# Mutations in a minibinder against DNA gyrase inhibitor

The target was the DNA gyrase inhibitor of Escherichia fergusonii.

Target sequence: MDYEIKQEKKRTIAGFHLVGPWEKTVKQGFDQLMMWVENHNIEPLEWVAVYYDNPDEVPAEKLRCDTVVTVPENFCLPENSEGVNVTEIAGGQYAVTVARVQGHDFGTPWYQFINSLLEDSQYQMAHKPCFEVYLNNGAVDGYWDIEMYVPVLPK

Starting minibinder: SNLTRAEREARIINEFRERRKALVREYVEEGSADDEMIQSFEDLLADVMEAYAEALADPGASPDYIRKLSNLVKQINITLLFIDKFN

Here is the predicted structure of the unmutated complex.
């Protein structure tokens, strides 16, 4: 799988932090996020899932994720935003690639990406969260594009 | 009624937002989307896209109106993505 090493600016993010099996909590989090965005007429820049753990190493009940939107740096949290956190995704170096998904298989592209990155001679994975950005046009084009981000450091 | 252009534009945006909010609430409450609900999101998307195309062709349409229509298109598409991902 081809990828680029990019220098990313920090992202200001707003949304929900969840703990538990990702097959349940990611949906729960985006459901809550959609309601909050609708109730407050939020204008998101990006829709993002942030993954704080390695599921091979952490029990499902303890897995952490965020379901968030990217917002301007000067974003002010509206009144009645119970449970919404404003925080950041750190800037720095990331391996970045786009996967085109048809149907439900968002896991295979991540597996292929990580395996390709493990073979990289110049970069190793950093101990920071991975994240994915959901690109639009799928309803029109019949596929979904996701942009996958893995934090890296030079070997 | 004799609304100004700005008042008509604001009403159109509000009506689309209320339709989207009602559909999102129904989806979240049900936990999934059946074919009728998916069709309702697609019908709303088509209506917003038509209004967006009309606004782009209208030299009198405000930039704020055009931006808000574009954001509605994006948000409905993201909802359809999540339905497809999690359904």

None of these binders was made or tested, and both the structures and the effects on binding are predictions.

Trial 1. Where R67K and N77T were made, the binder's predicted affinity fell far below that of the reference, our running best, which here was the starting design. Binder R67 had formed a salt bridge with target E43, while N77 only grazed target N136, A139 and W144. The variant could not be placed reliably on the target, so its contacts offered no explanation.

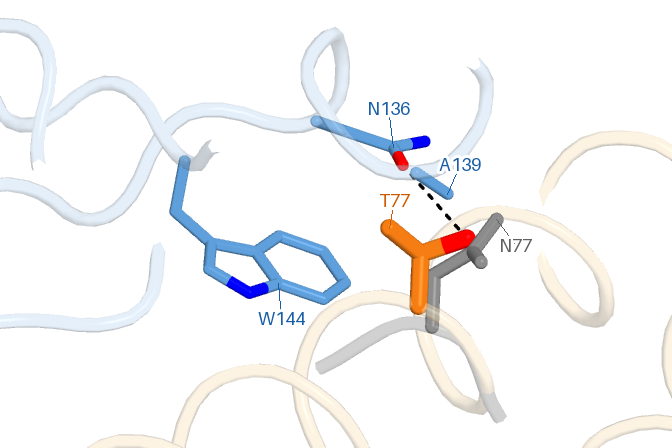
Binder N77T near target N136, A139 and W144, with the old side chain gray, the new one orange and the target residues blue. Here and below, any dashes link polar atoms that lie close in one sampled model; the text counts only contacts that most of the models share.

Trial 2. After V24L and Q75N, the computed affinity was higher. The larger leucine kept valine's contacts with target M34 and E38 and also reached M35. The shorter N75 gave up a hydrogen bond to the backbone of target I42, while binder K74 and N77 picked up contacts with target N136. Either mutation could have been responsible, and both went into the new reference.

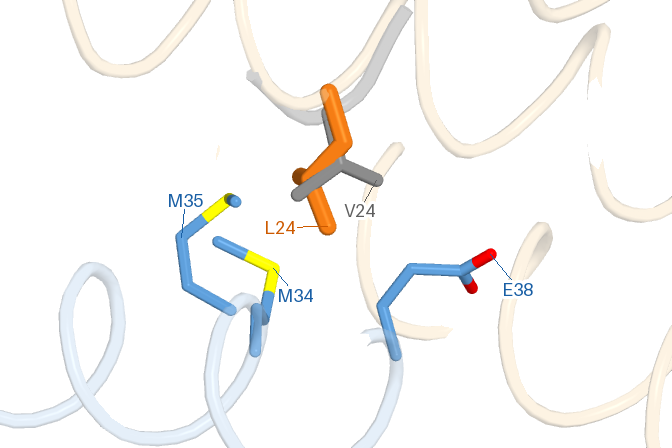
Binder V24L beside target M34, M35 and E38.

Trial 3. The I78M and D84E variant showed essentially unchanged predicted binding. Methionine lay against target W47 and Y134 as isoleucine had, and E84 preserved the hydrogen bonds to target H104 and W144. Similar chemistry seemed to do a similar job, despite some shuffling of other contacts, and the reference stayed.

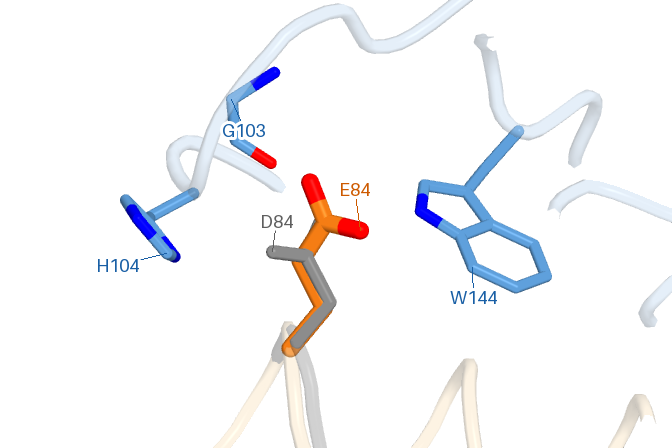
Binder D84E with target G103, H104 and W144.

Trial 4. Where R20N and K21R were made, the modelled affinity climbed. Binder position 20 exchanged its salt bridge with target E38 for a hydrogen bond. At 21, where lysine had simply rested against E38, arginine formed a salt bridge and hydrogen-bonded to that glutamate's backbone. Together they may have held E38 more effectively, and both were carried forward.

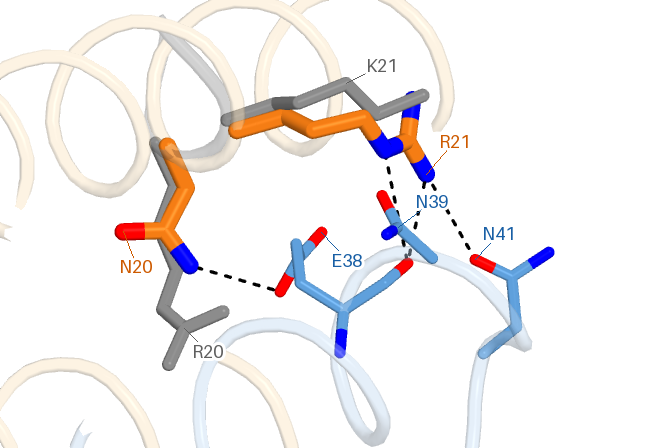
Binder R20N and K21R near target E38, N39 and N41.

Trial 5. After N20L and N75R, the expected affinity was far lower. Binder N75 had only skimmed the target, whereas arginine made a salt bridge with target E38 and a hydrogen bond to the I42 backbone. But leucine could not keep N20's hydrogen bond to E38, and binder N71 lost touch with target E43. The new bonds apparently did not compensate, and the pair was dropped.

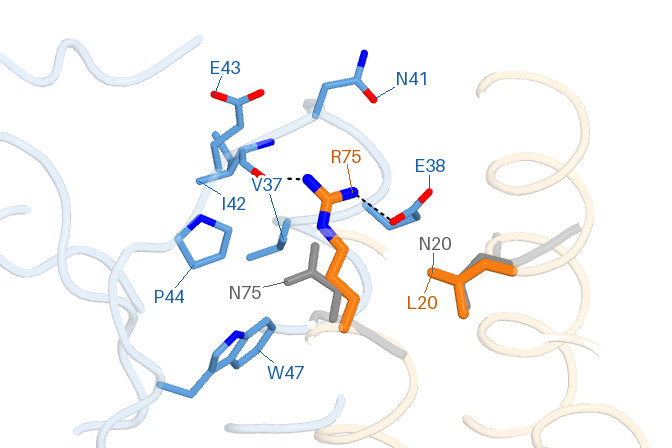
Binder N20L and N75R among target residues including E38, I42 and E43.

Trial 6. The Y27R and L81I variant showed much poorer predicted binding. In the reference, binder Y27 leaned on target M34, and L81 on target Y134 and W144. A charge beside methionine, or different branching beside those rings, could have spoiled the fit, but there was no trustworthy model of the complex to tell us. Neither mutation was kept.

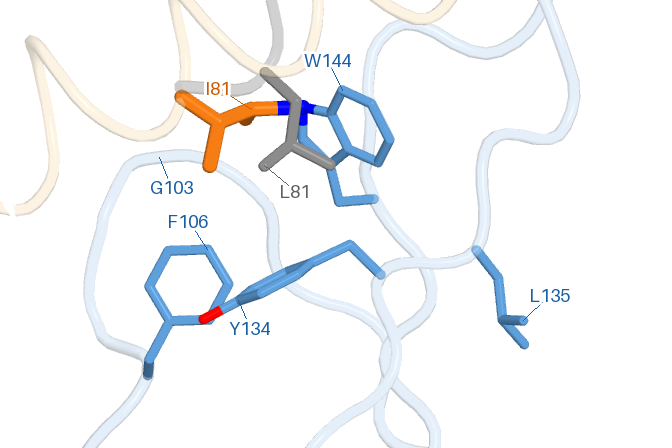
Binder L81I near target F106, Y134 and W144.

Trial 7. With N20K and L81D in place, the computed affinity dropped sharply. Lysine replaced the hydrogen bond to target E38 with a salt bridge. Aspartate still touched target W144, but binder positions 81 and 78 both lost target Y134, and binder D84 lost its hydrogen bond to W144. Putting a carboxylate against aromatic rings was plausibly costly, although the lysine could also have contributed. The reference stood.

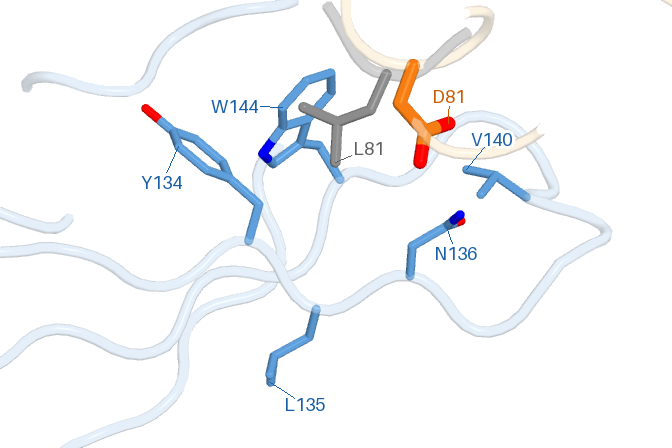
Binder L81D near target Y134, N136 and W144.

Trial 8. After N75R and L81A, the predicted affinity was much lower. Arginine again reached target E38 and the I42 backbone. The small alanine touched target N137 and W144 but lost Y134, and once more binder I78 left Y134 and D84 lost its hydrogen bond to W144. That repetition suggested that leucine helped seat its neighbors. Both mutations were discarded.

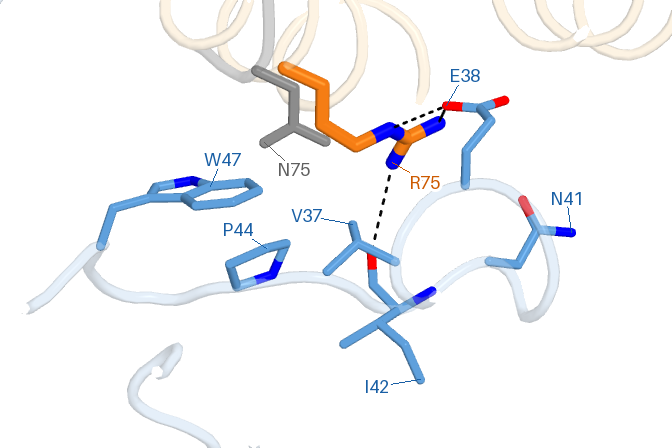
Binder N75R among target residues including V37, E38 and I42.

Trial 9. The N20F and L72Q variant showed poorer modelled binding. Phenylalanine lay against target E38 without asparagine's hydrogen bond, and glutamine lost the faint contact that L72 had with the same residue. Binder R17 gained a salt bridge and a hydrogen bond to E38, apparently too little to compensate, and the reference was retained.

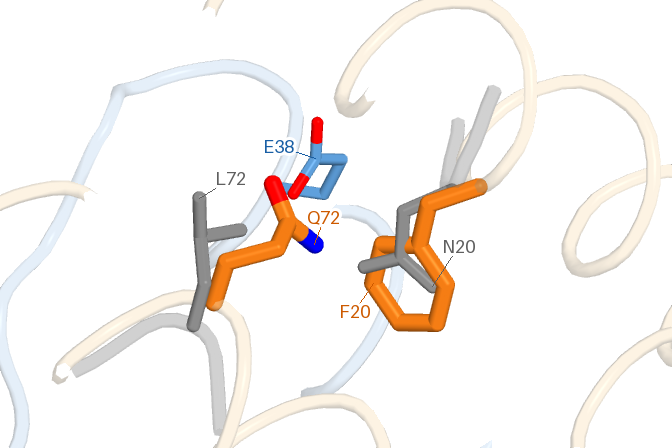
Binder N20F and L72Q with target E38.

Trial 10. Where R21K and R25K were made, the predicted affinity was roughly preserved. Binder K21 still touched target E38 but lacked arginine's salt bridge and hydrogen bond, while position 25 brushed target M35 either way. This hinted that R21's polar bonds were dispensable. With nothing gained, the reference kept both arginines.

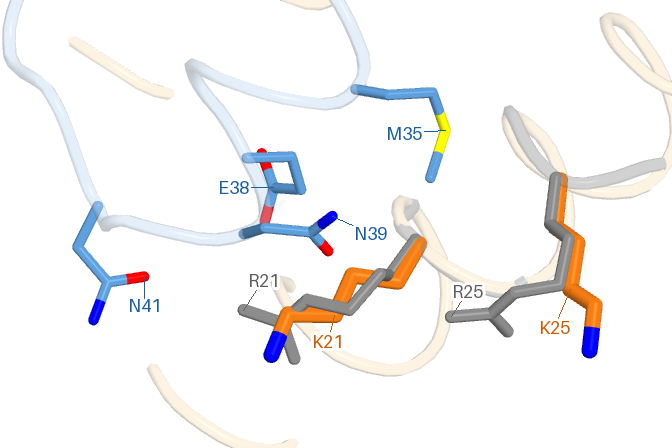
Binder R21K and R25K near target M35, E38, N39 and N41.

Trial 11. After L24F and F86M, the computed affinity was far lower. Binder F86 had nestled against target V26, K27 and F30, but methionine left that patch and merely grazed target H104. The bulky F24 traded target E38 for D31 and M35, binder Y27 shifted off target M34, and binder G31 lost its backbone hydrogen bond to target K27. Either mutation might have unsettled this region, and neither was kept.

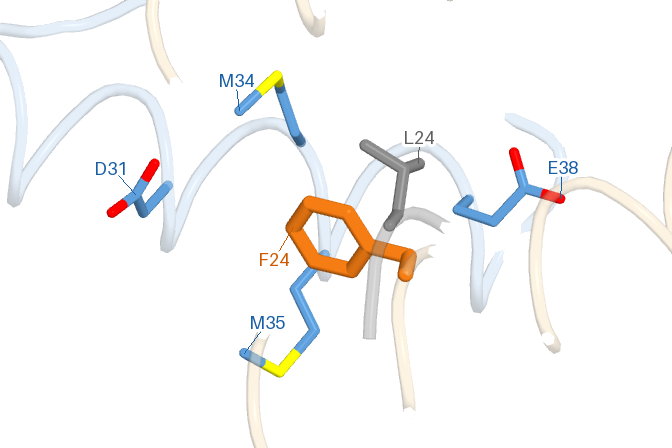
Binder L24F beside target D31, M34, M35 and E38.

Trial 12. The L80F and F82L variant showed weaker predicted binding. Binder F80 settled against target A139 and W144, where leucine had hardly made contact. L82, however, retained only target F30 and M34, losing W47 and Y134. The smaller side chain probably could not span this hydrophobic surface, though its effect was not isolated. The reference stayed.

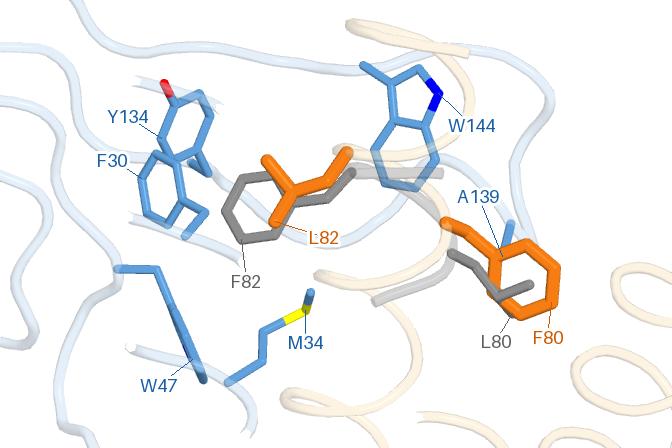
Binder L80F and F82L with target F30, M34, W47, Y134, A139 and W144.

Trial 13. With G31D and K74H introduced, the modelled affinity held about steady. The binder's new aspartate made a salt bridge with target K27 in place of glycine's backbone hydrogen bond, but it also sat near the target's own D31, so attraction and repulsion may have cancelled. Histidine met target W47, whereas lysine had lightly touched target N136. Neither was adopted.

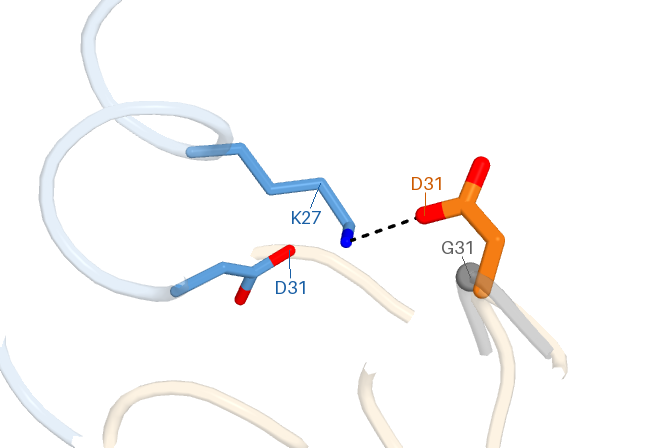
Binder G31D beside the target's K27 and D31.

Trial 14. After V28Y and D84Y, the expected affinity was lower. Binder Y28 covered target D31 and M35 as valine had. Y84 stayed against target W144 but lost aspartate's hydrogen bond to it, along with the bond from its own backbone to target H104. Those losses were a plausible cause, although extra bulk at 28 could also have mattered. The pair was set aside.

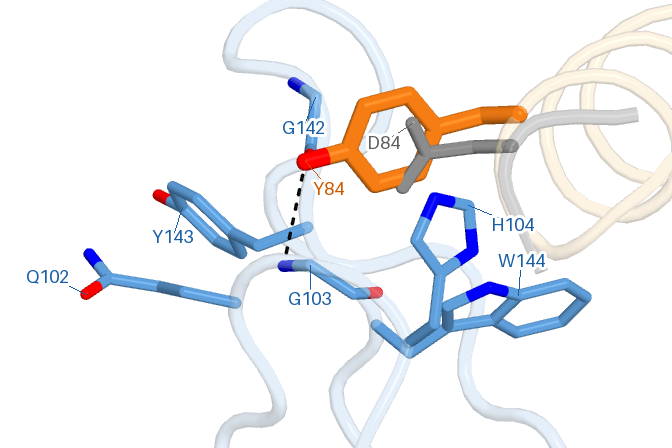
Binder D84Y near target G103, H104 and W144.

Trial 15. The N71Y and F86I variant showed far poorer computed binding. Tyrosine kept asparagine's contact with target E43 and added P44, but isoleucine held only target K27, letting go of V26 and F30. Binder I78 also lost target Y134, and D84 its hydrogen bond to target W144. As in trial 11, the result was consistent with a need for the ring at 86, without proving it. The reference was unchanged.

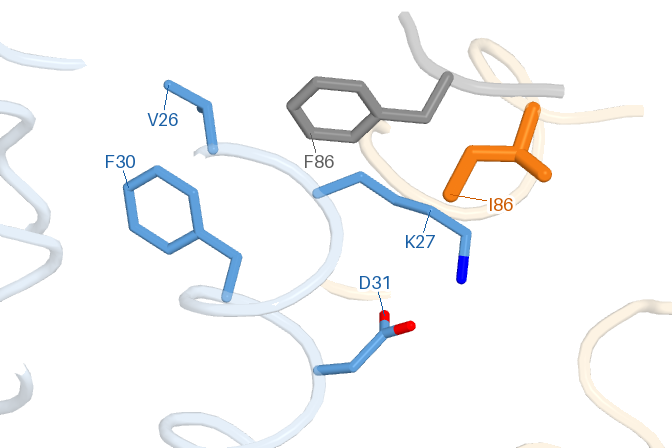
Binder F86I with target V26, K27, F30 and D31.

Trial 16. Where N20R and T79E were made, the predicted affinity fell steeply. Arginine touched target E38 without asparagine's hydrogen bond, and glutamate brought a charge against the hydrophobic target M34, where threonine had sat. Either could have been costly, and both were left behind.

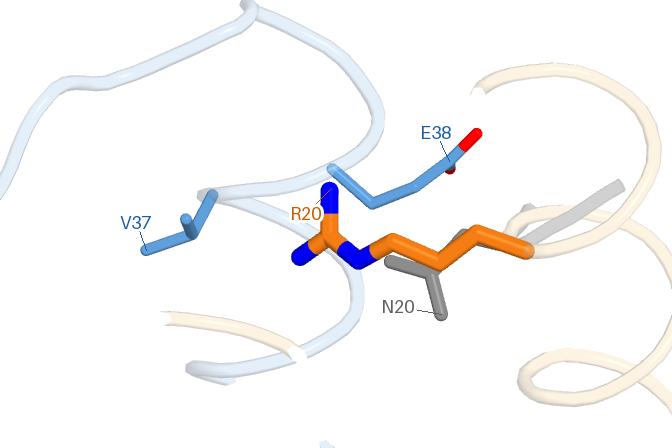
Binder N20R beside target V37 and E38.

Trial 17. After L24V and K74E, the computed affinity was higher. Valine kept target M34 and E38 and added M35, and glutamate rested against target N136, which lysine had only brushed. Binder R25, L80 and L81 gained contacts with target M35, W144 and F106, respectively, although the backbone of binder D84 lost its bond to target H104. The interface may have settled more snugly, but the credit could not be divided. This became the reference.

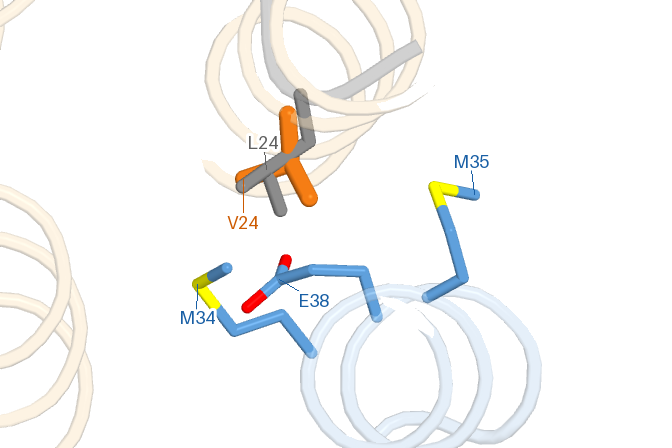
Binder L24V beside target M34, M35 and E38.

Trial 18. The I78V and F82Y variant showed poorer predicted binding. Valine kept target W47 but exchanged Y134 for F30. Tyrosine hydrogen-bonded to target Y134 and reached W144, yet lost M34 and W47, while binder F86 slipped off target F30. The new polar bond seemed a poor trade for the original hydrophobic fit, and neither mutation was kept.

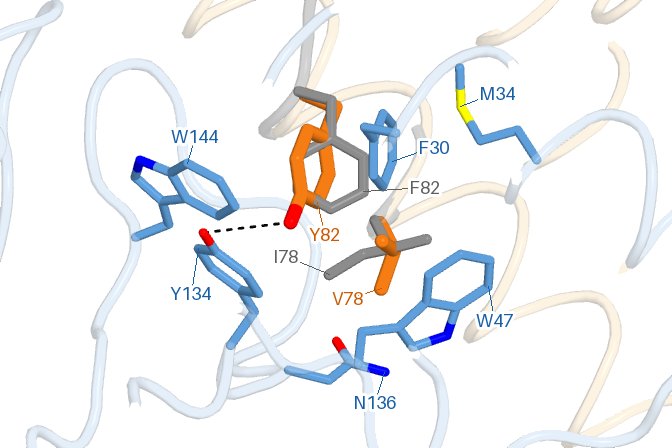
Binder I78V and F82Y among target F30, M34, W47, Y134 and W144.

The best design overall came from trial 17, and its predicted binding was far better than the starting design's. It carried R20N, K21R, K74E and Q75N, with position 24 back at valine.

Final minibinder: SNLTRAEREARIINEFRERNRALVREYVEEGSADDEMIQSFEDLLADVMEAYAEALADPGASPDYIRKLSNLVENINITLLFIDKFN

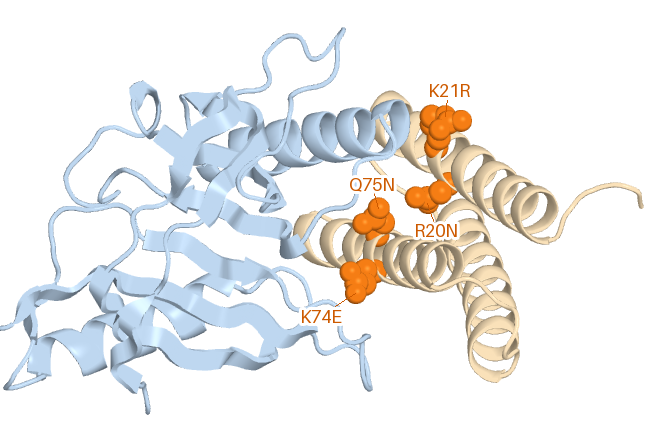
The whole final complex, with the target pale blue, the binder pale orange and the side chains that differ from the start as orange spheres.

So what did this target want from a binder? Because mutations came in pairs, each preference was an inference. The predictions favored a hydrophobic face on the binder's third helix: F82 spanning target F30, M34, W47 and Y134; L81 against target F106, Y134 and W144; and F86 against target V26, K27 and F30. Alongside these, they favored isoleucine or methionine at binder position 78, and an acidic residue at 84 to hydrogen-bond with target W144.

On the binder's first helix, they favored asparagine at 20, hydrogen-bonded to target E38, with arginine or lysine at 21. Valine or leucine at 24, together with Y27 and V28, covered target M34 and M35. The best design also had the small polar N75, placed E74 against target N136, and retained the salt bridge from binder R67 to target E43.

The predictions went against designs that replaced binder N20, L81, F82 or F86, put charge at 27 or 79, or added bulk with F24, R75 or Y84. An extra salt bridge or hydrogen bond was no guarantee of better predicted binding, particularly when contact with the target's aromatic residues was lost.